The site on the phosphohistidine phosphatase SixA from Nitrospirota posed a mixed chemical problem: a binder had to cover nonpolar side chains on helices and strands while accommodating backbone groups and charged loops beside them.

Target sequence: MNLYLMRHADACNDAGNPLSPQGRQDAEKIGLFFASRKIVLDTICHSTKLRAKETAEIIAPHAGCENAVVETEGIGPLDDAVRWAERLQSIERDMMFVSHMPFLPKLFSALVCGYADENSVQFPTAAVVCIRRLSVGVWVLQWMVTPALLGEKGFDP

The starting design was a 66-residue minibinder that met this site mainly through its first strand and its helix: SEEYLSVEFSLTKKNKKGKIFKFKLTVSVPKPESDDKEAIQENIDYVNKEMIEFIKEAKKEVKEHD

In silico complex, binder last:
Amino acid sequence: MNLYLMRHADACNDAGNPLSPQGRQDAEKIGLFFASRKIVLDTICHSTKLRAKETAEIIAPHAGCENAVVETEGIGPLDDAVRWAERLQSIERDMMFVSHMPFLPKLFSALVCGYADENSVQFPTAAVVCIRRLSVGVWVLQWMVTPALLGEKGFDP
Amino acid sequence: SEEYLSVEFSLTKKNKKGKIFKFKLTVSVPKPESDDKEAIQENIDYVNKEMIEFIKEAKKEVKEHD
């Protein structure tokens, strides 16, 4: 089972904090990376924040999951990552969480290191980490990408 | 005068005796030229290889202190 942890893309200060033009471009680059690797998601869970929703909506068509984008409580910035770490031990679906700091580094370290730590991994906006569950309680990093690593145009020019 | 991209990665892990270990990694790669897909892929591969080895070494060191 593969779990994809993504921080929402860059957002504006406008009402509701929608994605910025740069944020939309960054999310599109990440989506094209998923398409180029033929990564298909069973679902994308995003927090209740508009910036997370818009990020998820940009990724979904590239990952073949437009009909499985789900607004999900419990993955906001200050929510309890340990509760989700426990739930994820029994899930057999490939999933993406579109969420925030410090929730994402806490979840990553709870799964990979056994100790929730908000300083474990720095997630730039639109960064994605893929971790895989080998067995119950054993999660390993598969890869990480950021918009910066994908270059200015990404994989589709 | 070549530009570089840096990725920073930190891990905190607790062993069975409750001792806390902290590890830090910084990986630098040359900034790719526009549309150089092979250079972009080489950078991604290098960064990920270093991160995976970093986690393996961190886990090994923690286990050696159990």
């Amino acid at each position: 089972m593969n779990l994809y942890l993504m921080r929402h893309a860059d957002a504006c200060n406008d009402a509701g904090n929608p994605l910025s033009p740069q944020g939309r471009q960054d999310a599109e680059k990440i989506g094209l990376f998923f398409a180029s690797r033929k990564i298909v998601l069973d679902t994308i869970c995003h927090s209740t924040k508009l910036r997370a929703k818009e990020t998820a909506e940009i990724i979904a068509p590239h990952a073949g999951c437009e009909n499985a984008v789900v607004e999900t409580e419990g993955i906001g910035p200050l929510d309890d990552a340990v509760r989700w770490a426990e739930r994820l031990q029994s899930i057999e679906r490939d999933m993406m969480f579109v969420s925030h700091m410090p929730f994402l580094p806490k979840l990553f370290s709870a799964l990979v290191c056994g100790y929730a730590d908000e300083n474990s991994v720095q997630f730039p906006t639109a960064a994605v980490v893929c971790i895989r569950r080998l067995s119950v309680g054993v999660w390993v990093l598969q890869w990480m990408v950021t918009p910066a690593l994908l270059g200015e145009k990404g994989f589709d020019p | 005068s070549e530009e570089y991209l840096s990725v920073e990665f930190s891990l905190t892990k607790k062993n069975k005796k409750g001792k806390i270990f902290k590890f830090k990694l910084t990986v630098s790669v040359p900034k790719p030229e526009s549309d150089d897909k092979e250079a972009i892929q080489e950078n991604i591969d290098y960064v990920n290889k270093e991160m995976i080895e970093f986690i393996k070494e961190a886990k090994k060191e923690v286990k050696e202190h159990d």

All structures and effects described here were computed, and none was confirmed by experiment.

## Asn48Leu

Asn48, in the binder's helix, packed against target Trp143 and hydrogen-bonded to the backbone of Met144. The mutant Asn48Leu was classified by prediction as strongly affinity-reducing and was discarded. No reliable bound arrangement emerged, so its contacts were unknown. Leucine is similar in size but lacks the side-chain amide, which suggested that the hydrogen bond was an important anchor.

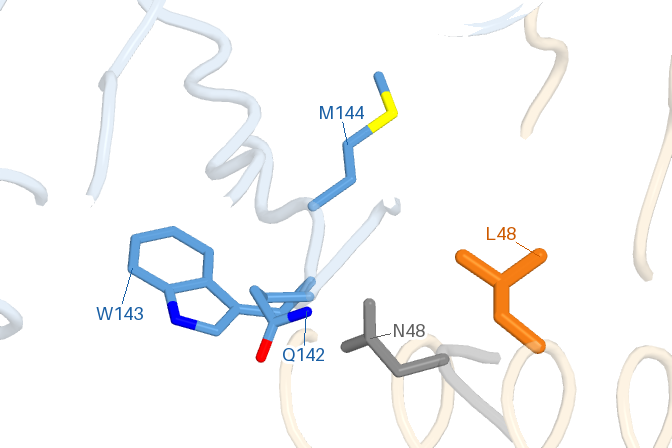
Asn48Leu is overlaid on the earlier design's pose beside target Gln142, Trp143 and Met144, with the old side chain gray, the new one orange and target residues blue. In every panel, a dashed line is a polar contact in that particular model; a bond that most other predictions lack is treated as absent in the text.

## Lys37Arg

Helix residue Lys37 only grazed target Phe155. For Lys37Arg, predicted affinity was similar to that of the working design, which remained the starting sequence. Arginine kept the positive charge but found no persistent partner, consistent with a peripheral position.

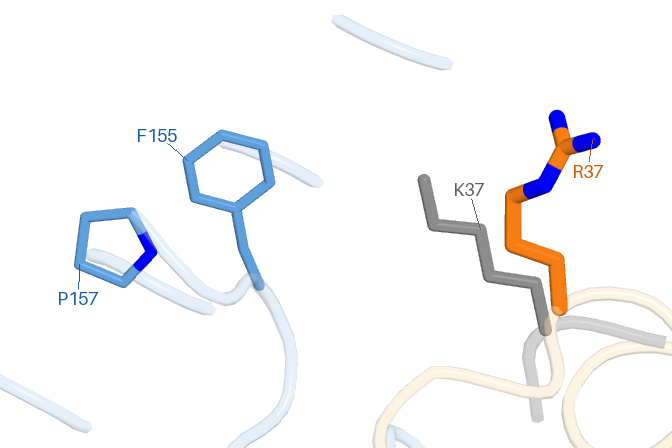
Lys37Arg is shown with target Phe155 and Pro157.

## Glu8Thr

Glu8, in the binder's first strand, made marginal contact with target Gln122. Glu8Thr was predicted to preserve affinity and was not adopted. Threonine touched Gln122 just as lightly, so the negative charge appeared dispensable.

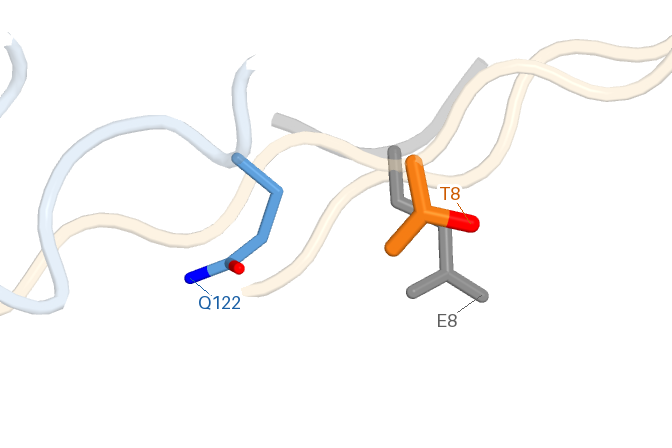
Glu8Thr is shown with target Gln122.

## Lys37Trp + Gln41Tyr

In the helix, Lys37 brushed target Phe155 and Gln41 hydrogen-bonded to target Arg37. The computed classification of Lys37Trp + Gln41Tyr was affinity-neutral, and the working design stood. Tryptophan lay against target Gly154, Phe155 and Asp156, while tyrosine hydrogen-bonded to target Ser36 and packed on Arg37 and Phe155. Binder Ile44 lost its contact with Phe155, so the rings may have redistributed packing more than they added to it.

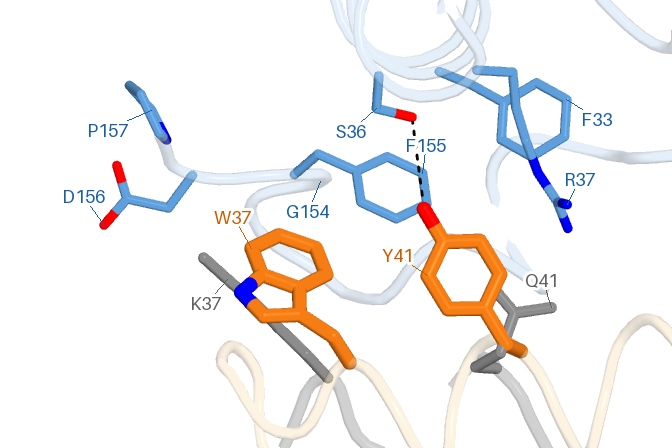
Lys37Trp + Gln41Tyr is shown with target Ser36, Arg37, Gly154, Phe155 and Asp156.

## Ser34Gly

Ser34, in a binder loop, lay just within reach of target Lys153. With Ser34Gly, expected affinity was about the same, and serine was retained. Glycine made no lasting contact, implying that the original one had contributed little.

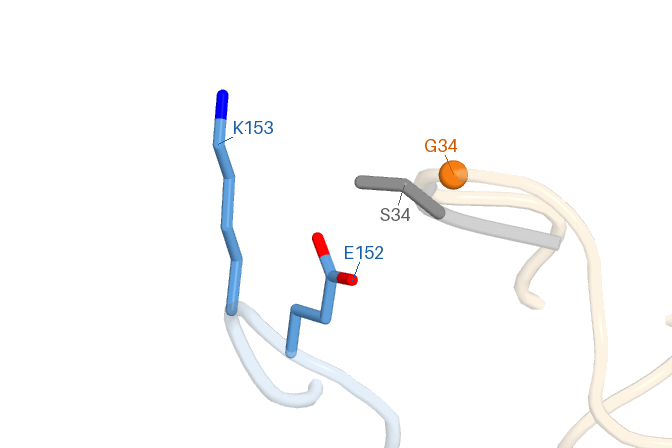
Ser34Gly is shown with target Glu152 and Lys153.

## Lys59Tyr

Lys59, late in the helix, lightly touched target Val112 and Trp139. Lys59Tyr was predicted to leave affinity essentially unchanged and was set aside. Tyrosine hydrogen-bonded to the backbone of target Val112 and Cys113 and packed against Cys113. However, binder Val7 lost target Leu149 and binder Phe9 lost target Met144, which may have offset the gain.

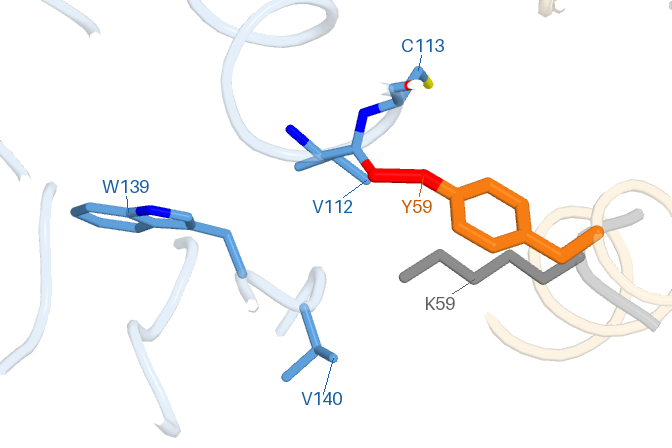
Lys59Tyr is shown with target Val112, Cys113 and Trp139.

## Pro32Ser

Binder loop residue Pro32 had no consistent target contact. Pro32Ser was modelled as affinity-neutral and was not kept. Serine likewise stayed clear of the target, and any added loop flexibility had no evident consequence.

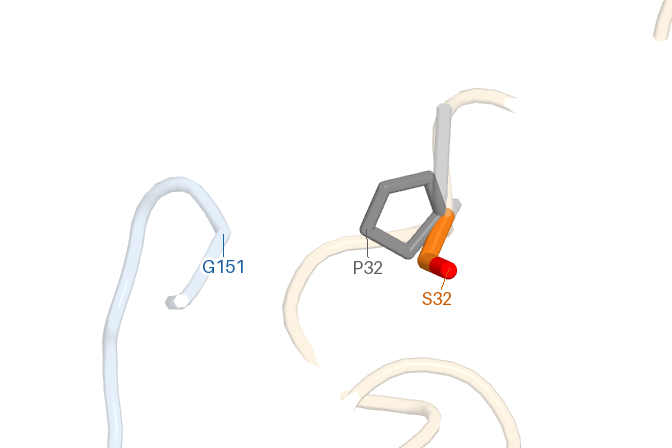
Pro32Ser is shown with target Gly151.

## Leu11Val + Val29Ile

Leu11, in the first strand, packed against target Cys113, and Val29, in the second, skimmed target Leu149. Predicted affinity for Leu11Val + Val29Ile resembled that of the working design, so neither replacement advanced. The shorter valine only just reached target Cys113 and Asp117, isoleucine stayed marginal to Leu149, and binder Phe9 lost target Met144. The contacts did not explain why thinner packing carried no apparent cost.

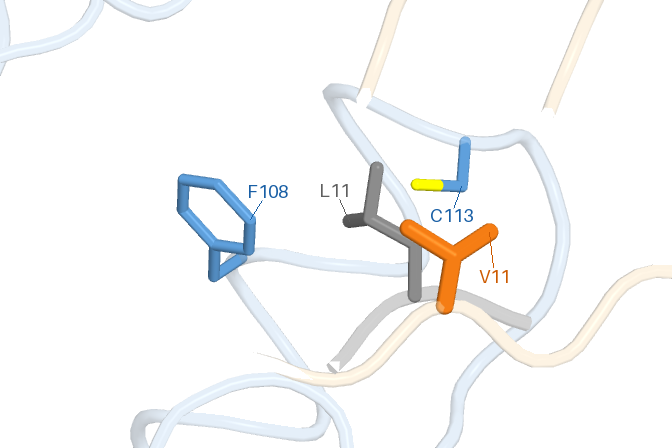
Leu11Val is shown with target Phe108 and Cys113.

## Val29Leu

Binder Val29, with its faint contact to target Leu149, was next replaced alone. Val29Leu was expected to preserve affinity and was not adopted. Leucine made no stable target contact, suggesting that this position contributed little directly to the interface.

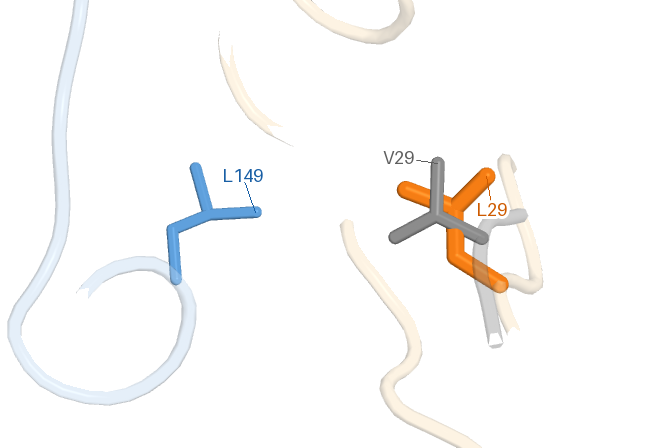
Val29Leu is shown with target Leu149.

## Asp35Ala + Ile55Leu

Binder loop residue Asp35 rested against target Lys153, and helix residue Ile55 against target Leu141. Asp35Ala + Ile55Leu fell in the predicted affinity-neutral class and was dropped. Alanine gave up the Lys153 contact, while leucine still covered Leu141. The loop contact was probably minor, and either aliphatic isomer seemed to suit position 55.

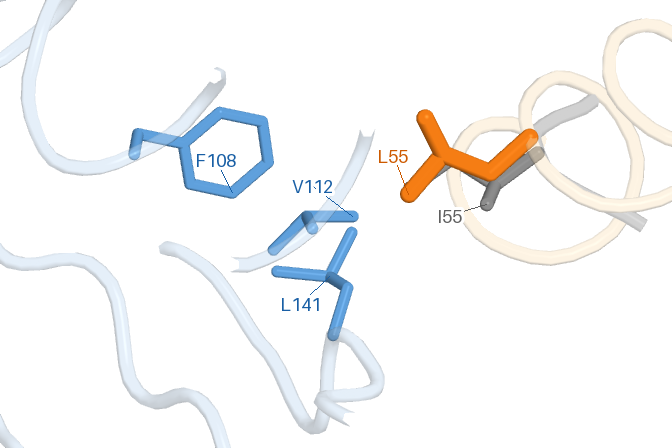
Ile55Leu is shown with target Phe108, Val112 and Leu141.

## Phe9Met

Phe9, in the first strand, packed against target Met144. For Phe9Met, predicted affinity was higher, and this mutant became the working design. Methionine contacted target Phe108 and Val121, while binder Val7 took up packing on Met144. A flexible, unbranched side chain probably fitted this nonpolar patch more closely than a rigid ring.

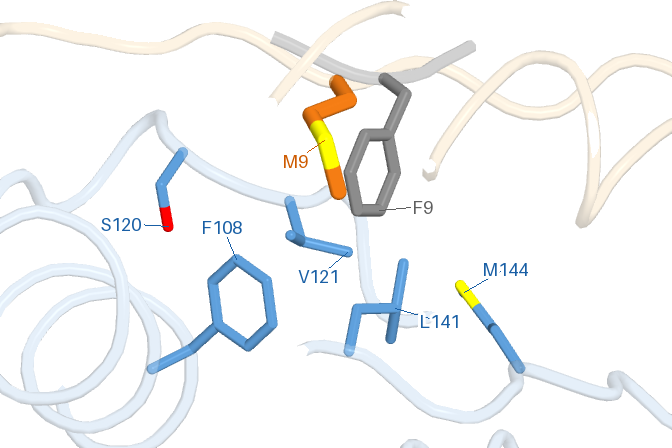
Phe9Met is shown with target Phe108, Val121 and Met144.

## Lys37Leu

In the new working design, binder Lys37 made only glancing contact with target Asp156. Lys37Leu was predicted to maintain affinity and was not carried forward. Leucine packed against target Phe155, but as with tryptophan earlier, covering this probably mobile end of the target brought no evident benefit.

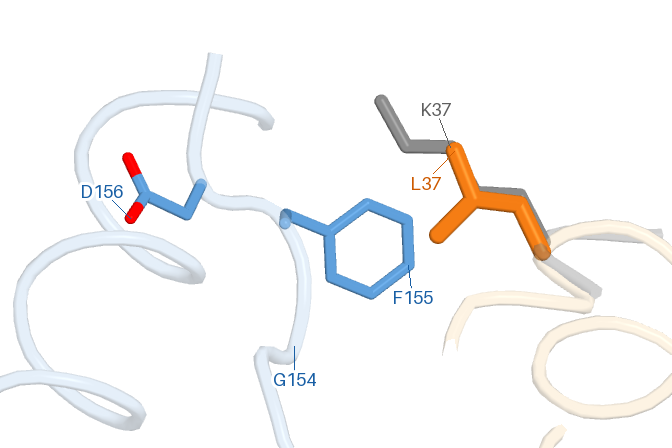
Lys37Leu is shown with target Gly154, Phe155 and Asp156.

## Thr12Pro + Ile44Thr

Strand residue Thr12 hydrogen-bonded to target Asp117, and helix residue Ile44 packed against target Val145 and Phe155. Thr12Pro + Ile44Thr was computed to be affinity-neutral, leaving the working design in place. Proline, which cannot donate a hydrogen bond, rested on target Tyr115, and threonine only brushed target Met144, Val145 and Leu149. Binder Val7 also lost target Met144, Ile40 lost target Phe155, and Lys13 lost its bond to the target Cys113 backbone. Why these losses were tolerated was unclear.

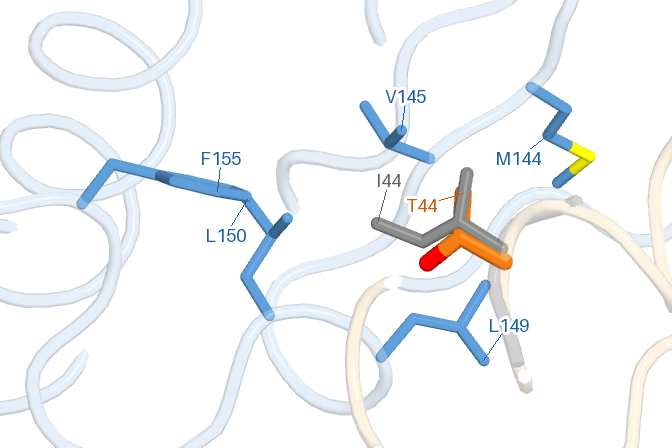
Ile44Thr is shown with target Met144, Val145, Leu149 and Phe155.

## Ile44Leu + Lys59Ile

Binder Ile44 contacted target Val145 and Phe155, while Lys59 now packed on target Val112 and hydrogen-bonded to its backbone. Modelled affinity for Ile44Leu + Lys59Ile was comparable to that of the working design, and the pair was not kept. Leucine shifted onto target Leu149, and isoleucine retained only a slight touch on Val112. Position 44 may simply have exchanged nonpolar partners, and the bond from Lys59 appeared nonessential.

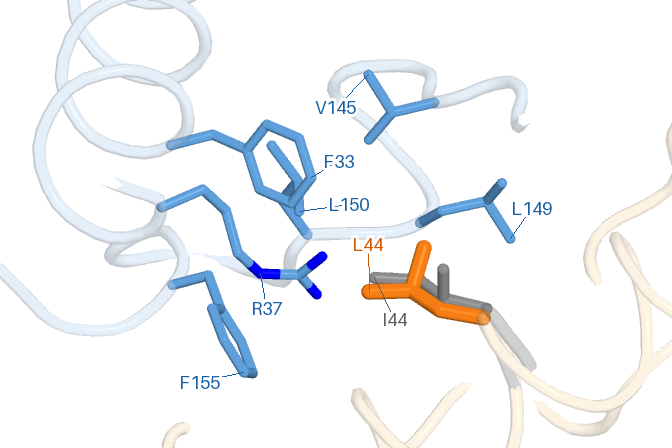
Ile44Leu is shown with target Val145, Leu149 and Phe155.

## Val7Tyr

Val7, in the first strand, packed against target Met144. Compared with the working design, Val7Tyr was predicted to enhance affinity, and it was carried forward alongside Met9. Tyrosine hydrogen-bonded to target Thr146 and packed against Thr146 and Leu149. Binder Asn48 gained packing on target Met144, although binder Met51 lost target Leu141. A large ring bearing a hydroxyl plausibly suited this spot, where polar and nonpolar side chains adjoined.

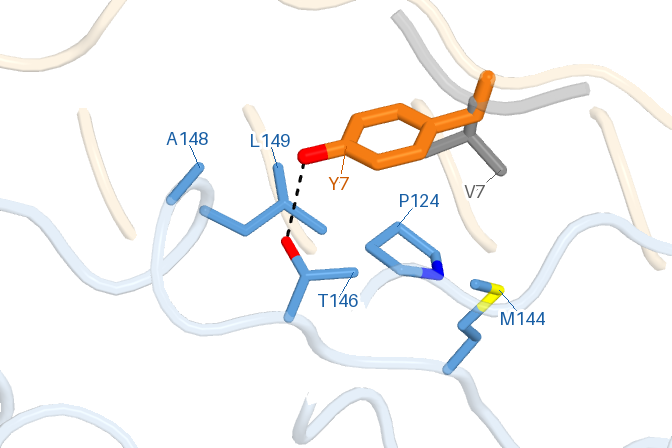
Val7Tyr is shown with target Met144, Thr146 and Leu149.

## Ser10Thr + Leu11Val

In the first strand, Ser10 formed a backbone-to-backbone hydrogen bond with target Ser120, and Leu11 packed against target Cys113. Ser10Thr + Leu11Val was classified by prediction as affinity-enhancing and became the working design. Both contacts persisted, while binder Thr12 gained packing on target Asp117 and binder Ile20 on target Tyr115. Threonine and valine are β-branched and favor extended backbones, so they may have steadied the strand. Neither could be credited alone, and Leu11Val had been part of a neutral pair in an earlier background.

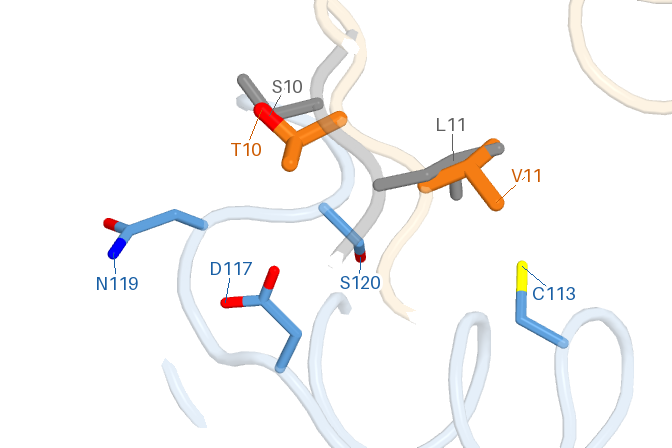
Ser10Thr + Leu11Val is shown with target Cys113, Asp117, Asn119 and Ser120.

## The resulting design

The best design overall carried Val7Tyr + Phe9Met + Ser10Thr + Leu11Val. Its interface was confidently modelled, and its predicted affinity was far above that of the starting design.

Final sequence: SEEYLSYEMTVTKKNKKGKIFKFKLTVSVPKPESDDKEAIQENIDYVNKEMIEFIKEAKKEVKEHD

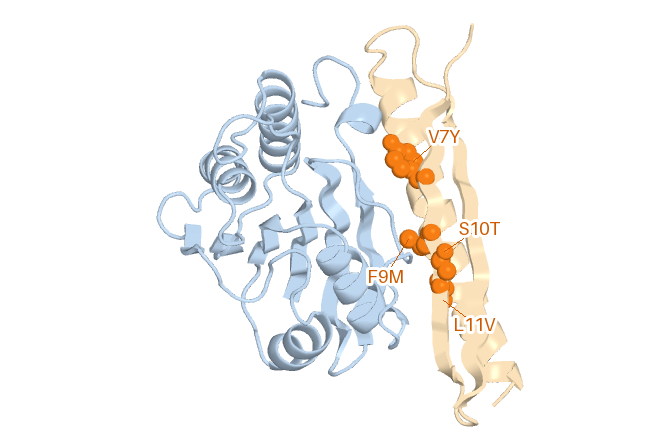
The final complex is shown with the target pale blue, the binder pale orange and the side chains that differ from the start as orange spheres.

## What the target favored

The predictions favored a closely fitted first strand anchored together with the helix. Binder position 7 suited a hydroxyl-bearing ring against target Thr146 and Leu149, and position 9 a flexible nonpolar chain against target Phe108 and Val121. Positions 10 and 11 suited a β-branched pair that kept the backbone bond to target Ser120 and the packing on Cys113. In the helix, position 48 favored asparagine bonded to the target Met144 backbone, while nonpolar residues at 51, 52 and 55 covered target Met144, Leu141 and Val112.

The clearest thing to avoid was a nonpolar substitute for binder Asn48, judging from leucine. Added bulk near target Phe155, a ring at binder position 59 and the replacements tried in the binder's loop offered no predicted gain, even where they created new contacts.